Designing an antibody against Fe2+ transport system protein A

We start with an antibody Fv whose heavy and light chains both rest against the target, Fe2+ transport system protein A from Cyanobacteriota.

Target sequence: MFNKRFSVCSSSLNLLKTGEQGVVTRFRSSDETITKKLTAMGMTPGMKITLEQRFPSYIVKSGNMRLAFDELIARSIFVRITDG

Starting design: VH: QVQLVESGGGVVRPGRSLRLSCAASGFTFSNHYMNWVRQAPGKGLEWVAYITTGGYRTYYRDSVKGRFTISRDDSKNTLYLQMNSLRTEDTAVYYCARDEFFSISGNPGAHAMDVWGLGTTVTVSS VL: DIVMTQSPLSLSVTPGEPASISCRSSQSLVNNAGDNYLDWYLQKPGHSPQLLIYLASNRYSGVPDRFSGSGSGTEYTLKISRVEAEDVGVYYCMQSRQRPLTFGQGTKLEIK

Modelled complex:
Amino acid sequence: MFNKRFSVCSSSLNLLKTGEQGVVTRFRSSDETITKKLTAMGMTPGMKITLEQRFPSYIVKSGNMRLAFDELIARSIFVRITDG
Amino acid sequence: QVQLVESGGGVVRPGRSLRLSCAASGFTFSNHYMNWVRQAPGKGLEWVAYITTGGYRTYYRDSVKGRFTISRDDSKNTLYLQMNSLRTEDTAVYYCARDEFFSISGNPGAHAMDVWGLGTTVTVSS
Amino acid sequence: DIVMTQSPLSLSVTPGEPASISCRSSQSLVNNAGDNYLDWYLQKPGHSPQLLIYLASNRYSGVPDRFSGSGSGTEYTLKISRVEAEDVGVYYCMQSRQRPLTFGQGTKLEIK
Repeated sequence: MFNKRFSVCSSSLNLLKTGEQGVVTRFRSSDETITKKLTAMGMTPGMKITLEQRFPSYIVKSGNMRLAFDELIARSIFVRITDG
Repeated sequence: QVQLVESGGGVVRPGRSLRLSCAASGFTFSNHYMNWVRQAPGKGLEWVAYITTGGYRTYYRDSVKGRFTISRDDSKNTLYLQMNSLRTEDTAVYYCARDEFFSISGNPGAHAMDVWGLGTTVTVSS
Repeated sequence: DIVMTQSPLSLSVTPGEPASISCRSSQSLVNNAGDNYLDWYLQKPGHSPQLLIYLASNRYSGVPDRFSGSGSGTEYTLKISRVEAEDVGVYYCMQSRQRPLTFGQGTKLEIK
């Protein structure tokens, strides 16, 4: 059982290091407009992602797809980090 | 029509403060990073600071860090630059600029500044 | 900081003739995916800057197709295929690969 103080188990995407991989678990509930935009871009819970870049934008790769977004969006995506 | 209008410039003595404002209209202000860029008389462009969407992060050039504070009020569609401890080398035209980087588009996101205001002049002299 | 060096610093062009402006960075501006974080701006006399080219080679909306950008890594070029009188002003490159964002020193374009 994970304690809320252990954010590493389910961290927002902006906290990952370049090259880390994970599975999207959920979106931040207070960001309904952002959640709709993420869904329209094809981001869904259960997706495997790799963080490829943090600056000037966050770039994630999932299969052959790349998505780029700012830190506000990145902090709205929760990820369970996996072994890479 | 997308528009940015700066105000708050003036003539002040070294060590004083000024607050610049940039009023935005014609676009969803809260979706964009915003920049301040300055240009000293007869000189080139110099980036000063930017603020991310939601105001979550702010970044500054080293020469203004600790003296200048960039902020935004998304409810008023307004960007601010609080300039404290002004020096003669801060004399410039100050532009606000919209970052074309759009937070959710699949675009790789660059800090391309696609909309600029007309600028407001700050003169720091004794 | 990444230093951006433009060449030439000034040029005079006969209307209808081509122009070429180069920009060199002290560090690579390309990421692992091949994106080049280099933009070009024009500041016409008495005006604020306007975006011409982003990510090295993409024309911004409304920019005439006589403007083109190319390059990768540390060397970039802005070309104007046929210079017109309205192209007079100072051209700046800017990098956004690394904070702080930095501009080149500018290239003044004049009509002969």

Antibody residues carry H: or L: for heavy or light, target residues have no prefix, and numbering is sequential along each chain. H:Tyr33, H:Thr53, H:Tyr56 and H:Arg57 gather around Asp70 and the helix following it, while H:Phe101 lies against Ser57, Phe69 and Asp70. The light chain meets Gln53, Phe55 and Pro56.

All structures and effects on binding here are computed, not measured. Each variant is built on and compared with the best design so far, the parent.

1. The swaps H:Y50F, H:T53Y and L:Y37G are predicted to diminish binding sharply. In the parent, H:Thr53 hydrogen-bonds to Asp70 and L:Tyr37 to Gln53, while H:Tyr50 grazes Phe55. A bulky ring may crowd Asp70 and Leu72, but the variant has no reliable pose, so the cause stays open.

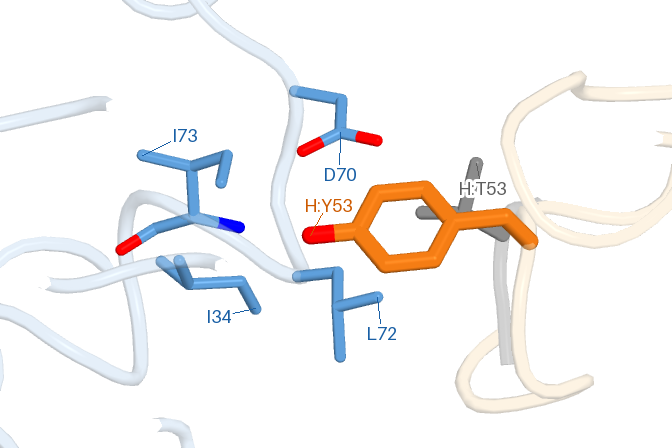
H:T53Y laid onto the parent's pose, with the old side chain gray, the new one orange, and target residues Ile34, Asp70, Leu72 and Ile73 blue. In every panel, a dashed line is a polar contact in that particular model; the text counts only contacts that most of the models share.

2. With L:R99E, predicted binding is improved, and this becomes the parent. Arginine and glutamate both lie against Phe55, so that contact does not explain the gain. The benefit may be indirect: H:Tyr33 and H:Thr52 replace H:Tyr56 in packing against Glu71, and H:Thr53 bonds to the Leu72 backbone.

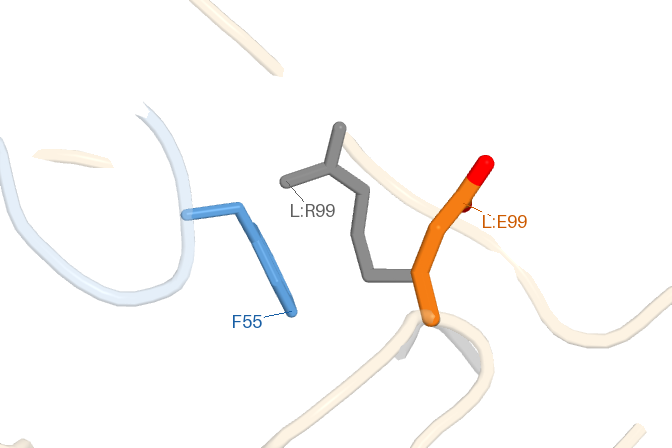
L:R99E beside the target's Phe55.

3. Pairing L:R97W with L:Q98R is expected to reduce affinity. L:Arg97 donates a hydrogen bond to the Phe55 backbone, whereas tryptophan leans on Pro56, plausibly a poor trade. Position L:98 only skims Phe55 either way. Elsewhere, some packing against Glu71 and Arg66 disappears.

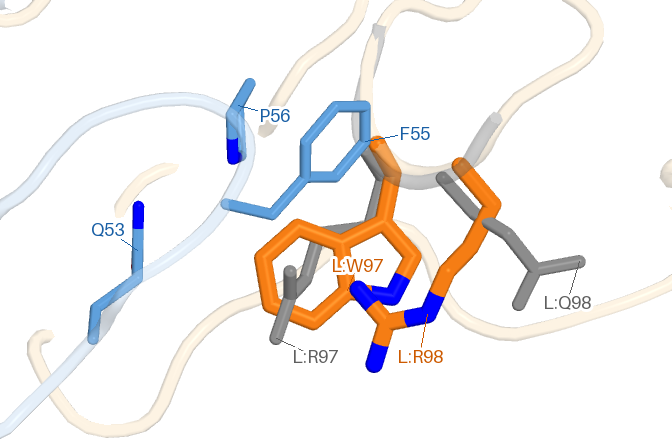
L:R97W and L:Q98R near Gln53, Phe55 and Pro56.

4. The variant carrying H:G109F and L:Y37N ranks far worse. It puts a large ring where glycine brushes Ser57 and Ala68, and replaces the tyrosine touching Gln53 and Pro56. Without a dependable pose, we cannot say what either new residue does.

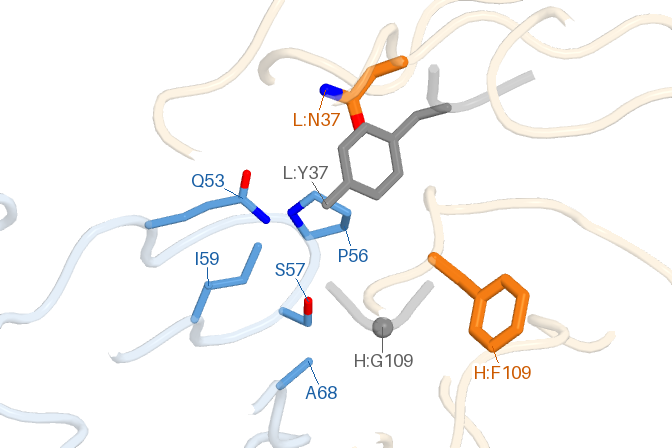
H:G109F and L:Y37N with Gln53, Pro56, Ser57, Ile59 and Ala68.

5. Together, H:G109P and L:E99M are predicted to boost binding, and both carry forward. Proline reaches Ile59 and Ala68 where glycine made little contact, and methionine gives Phe55 an uncharged, hydrophobic neighbour. New backbone-to-backbone hydrogen bonds join H:Ser103 to Asp70 and H:Ser105 to Ala68, and H:His111 bonds to Ser57. Proline may steady this loop, CDR-H3, though we cannot divide the credit.

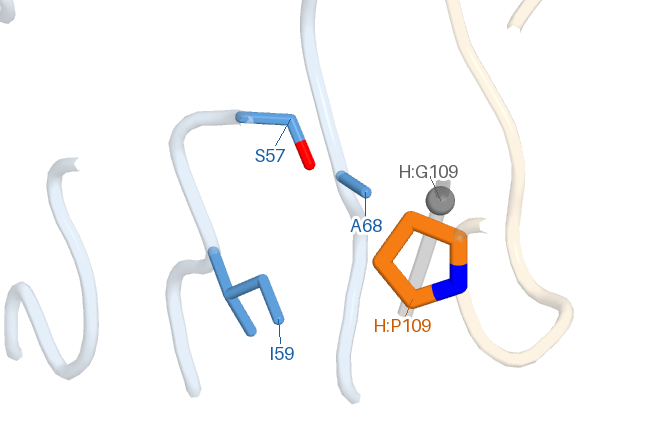
H:G109P beside Ser57, Ile59 and Ala68.

6. With H:S103L and L:Y37S, predicted binding is greatly reduced. Leucine lacks the hydroxyl that lets H:Ser103 bond to Lys37, and serine lacks the reach of L:Tyr37 toward Gln53 and Pro56. Either could matter, but the modelled complex is too uncertain to tell.

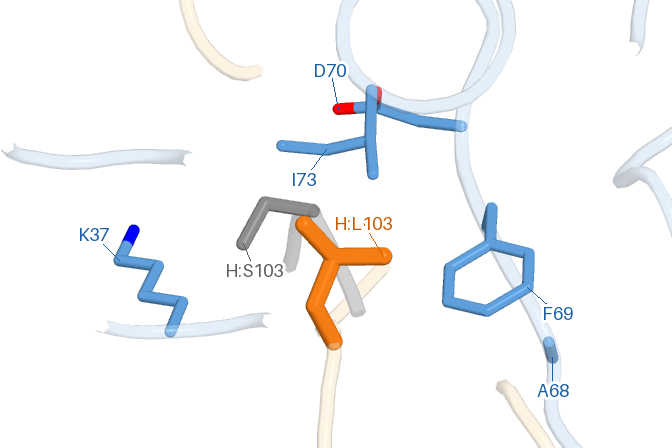
H:S103L among Lys37, Ala68, Phe69, Asp70 and Ile73.

7. Combining H:F101T, H:S103V and L:S96A gives a variant predicted to bind far more weakly. H:Phe101 spans Ser57, Ala68, Phe69 and Asp70, while threonine makes no lasting contact. Valine loses the serine's bonds to Lys37 and Asp70. Position L:96 stays marginal, so the heavy-chain swaps are the likelier causes.

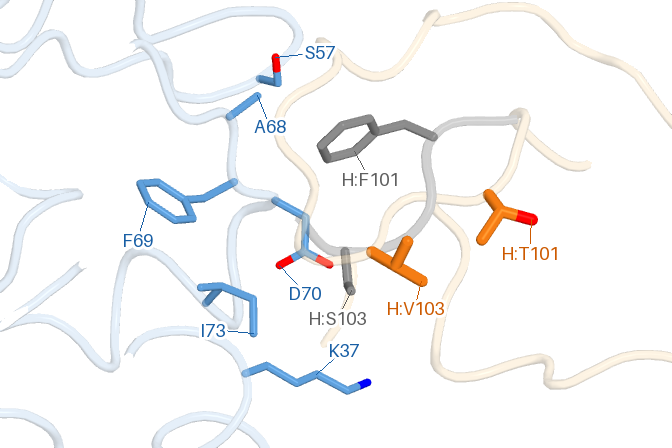
H:S103V and H:F101T with Lys37, Ser57, Ala68, Phe69 and Asp70.

8. Next come H:Y56R and L:M99E, which rank far worse. H:Tyr56 lies against Glu71 and Arg75, so an arginine there might be repelled by Arg75, while glutamate returns a charge beside Phe55. No trustworthy pose emerges to check either idea.

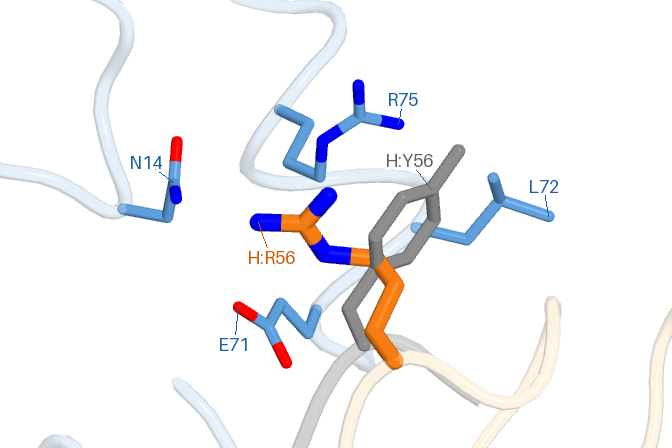
H:Y56R near Asn14, Glu71, Leu72 and Arg75.

9. H:Y33V plus H:Y56F is expected to reduce affinity substantially. H:Tyr33 covers Asp70 and Glu71 and bonds to the Glu71 backbone, and the short valine keeps none of this. H:Phe56 retains Glu71 and Arg75 and adds Leu72, which suggests that losing H:Tyr33 is the larger problem.

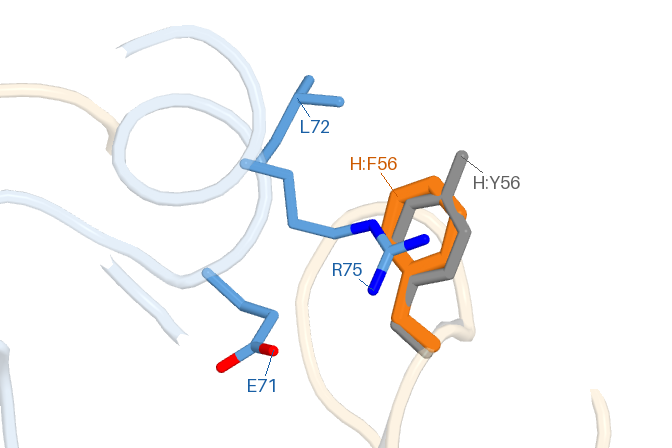
H:Y56F beside Glu71, Leu72 and Arg75.

10. With H:T53S, H:G106P and L:S96L, the antibody is predicted to bind more tightly and becomes the parent. Serine gives up threonine's contacts with Asp70 but keeps the Leu72 backbone bond. Proline settles against Met41 and leucine against Pro56, both scarcely touched from these positions before. H:Tyr33 gains a bond to the Pro56 backbone, and H:Arg57 to those of Arg54 and Pro56. Added hydrophobic contact probably helps, though no swap is isolated.

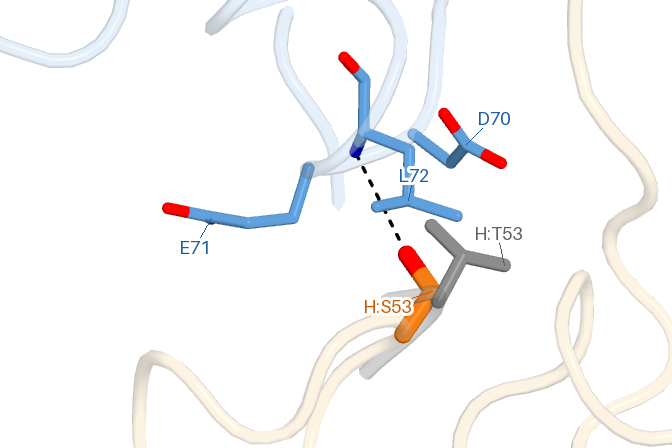
H:T53S with Asp70, Glu71 and Leu72.

11. L:N32S leaves predicted binding essentially unchanged, and the parent stays. Asparagine grazes Thr18 and Glu52, while serine bonds to the Glu52 backbone. Such a peripheral hydrogen bond may do little more than replace one with water.

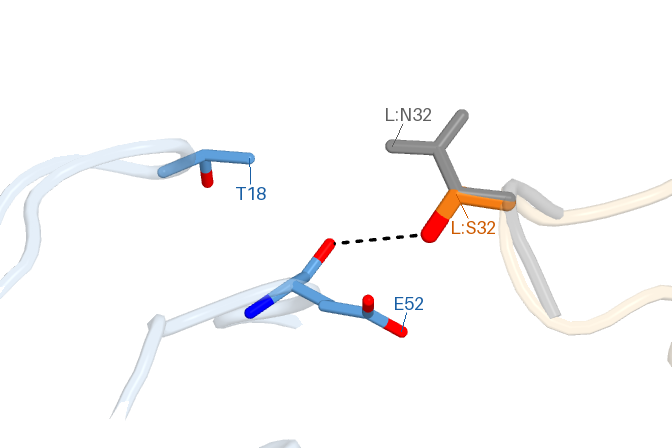
L:N32S near Thr18 and Glu52.

12. The swaps H:Y50A, H:Y59F and H:P106V are predicted to diminish binding greatly. Phenylalanine still meets Phe55, and valine keeps Met41 while adding Leu67. Alanine, however, loses the contact H:Tyr50 makes with Phe55. That may be the main cost, along with lost bonds to the Pro56 and Leu72 backbones.

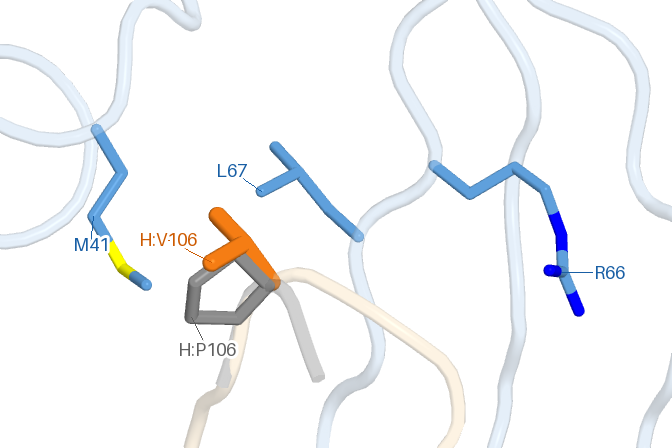
H:P106V beside Met41, Arg66 and Leu67.

13. On its own, L:Y37I ranks about level with the parent and is not kept. Isoleucine loses the Gln53 bond and the Pro56 packing, while H:Tyr33 picks up packing against Pro56, perhaps compensating. The tyrosine thus seems dispensable in this parent, which cautions us against blaming its loss alone for variants 1, 4 and 6.

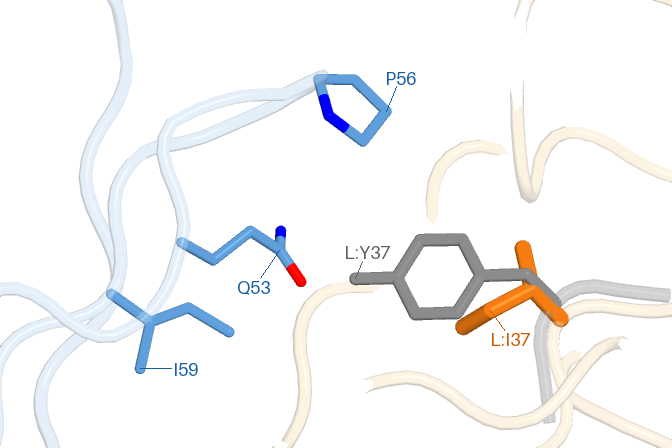
L:Y37I with Gln53, Pro56 and Ile59.

14. After H:P109G, H:H111Y and L:M99E, predicted binding is much reduced. Glycine lets go of Ile59 and Ala68, tyrosine keeps Pro56 but loses histidine's bond to Ser57, and glutamate still touches Phe55. Bonds to the Arg54 and Pro56 backbones also vanish, so several losses probably add up.

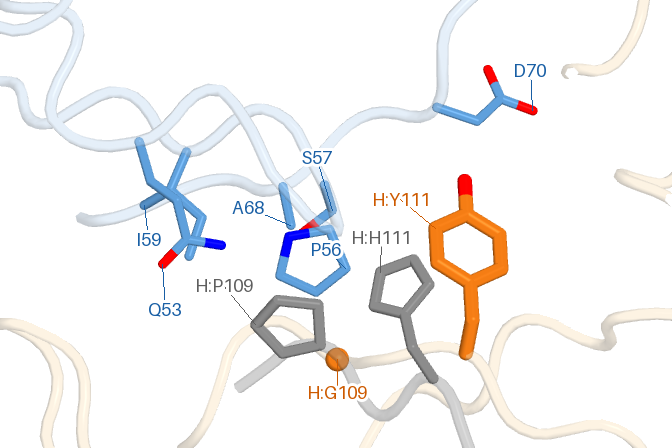
H:H111Y and H:P109G near Pro56, Ser57, Ile59 and Ala68.

15. The single swap H:S105I is expected to reduce affinity sharply. The backbone bond to Ala68 survives, and only H:Arg57's bond to the Pro56 backbone goes, so the contacts hardly explain a drop this large. Perhaps a branched side chain suits the loop's shape poorly.

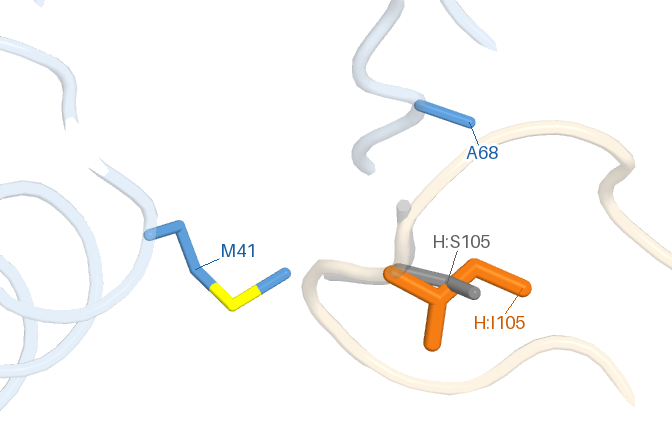
H:S105I beside Met41 and Ala68.

16. With H:F101E, the antibody is predicted to bind far more weakly. Glutamate holds none of the ring's contacts. Neighbouring H:Phe102 takes over Ala68, Phe69 and Asp70, apparently without making up the loss. A negative charge is probably unwelcome in this packed site beside Asp70.

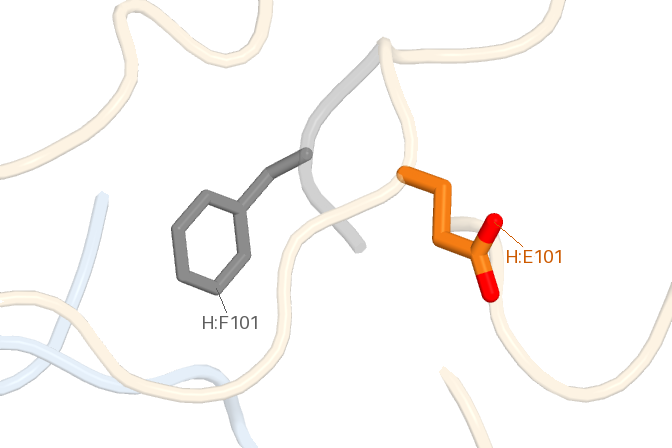
H:F101E, with the parent laid onto the variant's pose and no target residues drawn.

17. For H:P109S, predicted binding is about the same, so proline stays. Serine exchanges the packing against Ile59 and Ala68 for a hydrogen bond to Ser57. H:Ser53 gains a bond to Asp70 as some Glu71 contacts fade. These trades seem to balance, so proline's rigidity appears unnecessary here.

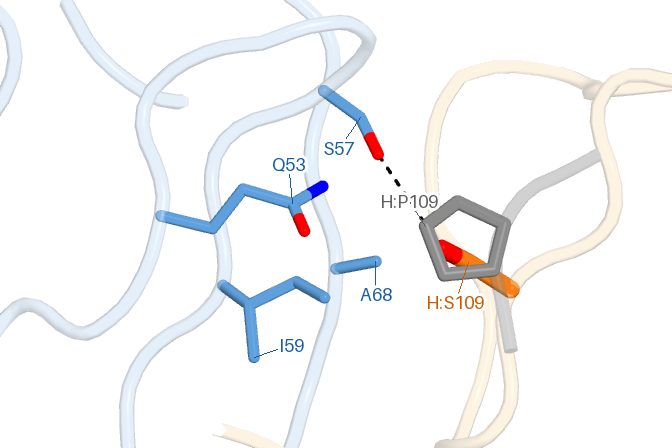
H:P109S with Gln53, Ser57, Ile59 and Ala68.

18. H:S103N with H:I104V ranks worse. Asparagine trades serine's bonds to Lys37 and Asp70 for one to the Ala68 backbone. H:Ile104 nestles among Lys37, Leu38, Met41, Leu67, Phe69 and Ile73, whereas valine has no stable contact. Losing so much with just one carbon fewer suggests that the loop shifts, which either swap could cause.

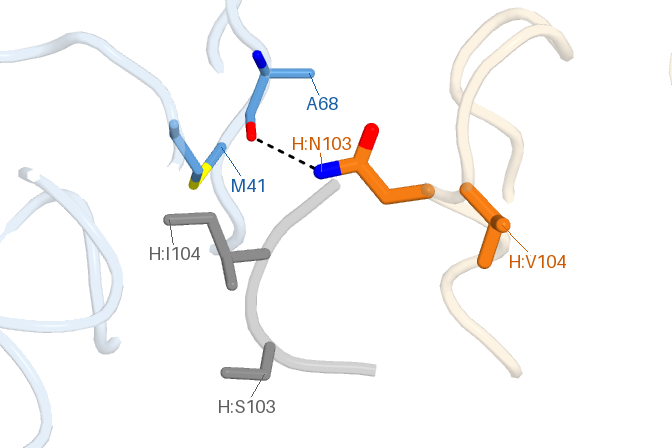
H:I104V and H:S103N near Met41 and Ala68, with the parent laid onto the variant's pose.

The best design overall is variant 10, which differs from the start by H:T53S, H:G106P, H:G109P, L:S96L and L:R99M. It ranks far better than the starting design, and its interface is predicted with confidence.

Final design: VH: QVQLVESGGGVVRPGRSLRLSCAASGFTFSNHYMNWVRQAPGKGLEWVAYITSGGYRTYYRDSVKGRFTISRDDSKNTLYLQMNSLRTEDTAVYYCARDEFFSISPNPPAHAMDVWGLGTTVTVSS VL: DIVMTQSPLSLSVTPGEPASISCRSSQSLVNNAGDNYLDWYLQKPGHSPQLLIYLASNRYSGVPDRFSGSGSGTEYTLKISRVEAEDVGVYYCMQLRQMPLTFGQGTKLEIK

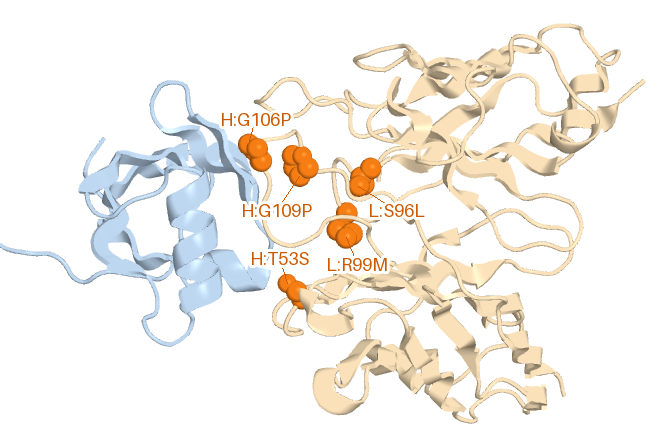
The whole final complex, with the target pale blue, the antibody pale orange, and side chains that differ from the start as orange spheres.

So what does this target want? In CDR-H3, the predictions favor an aromatic ring at H:101 and isoleucine at H:104 for the largely hydrophobic surface around Met41 and Phe69. They favor small serines at H:103 and H:105, where the backbone pairs with Asp70 and Ala68. Proline fits at H:106, proline or serine at H:109, and histidine at H:111 supplies a bond to Ser57.

Around Glu71, they favor keeping H:Tyr33, a small hydroxyl residue at H:53, a ring at H:56 and the salt bridge from H:Arg57. Around Phe55 and Pro56, they favor aromatic or hydrophobic cover from H:Tyr50, L:Leu96 and L:Met99. Many of these preferences rest on combined swaps or on contacts alone.

The clearest things to avoid are a negative charge at H:101 and a bulky, branched residue at H:105, each predicted to diminish binding greatly by itself. Adding or removing a light-chain hydrogen bond to Glu52 or Gln53 makes little predicted difference.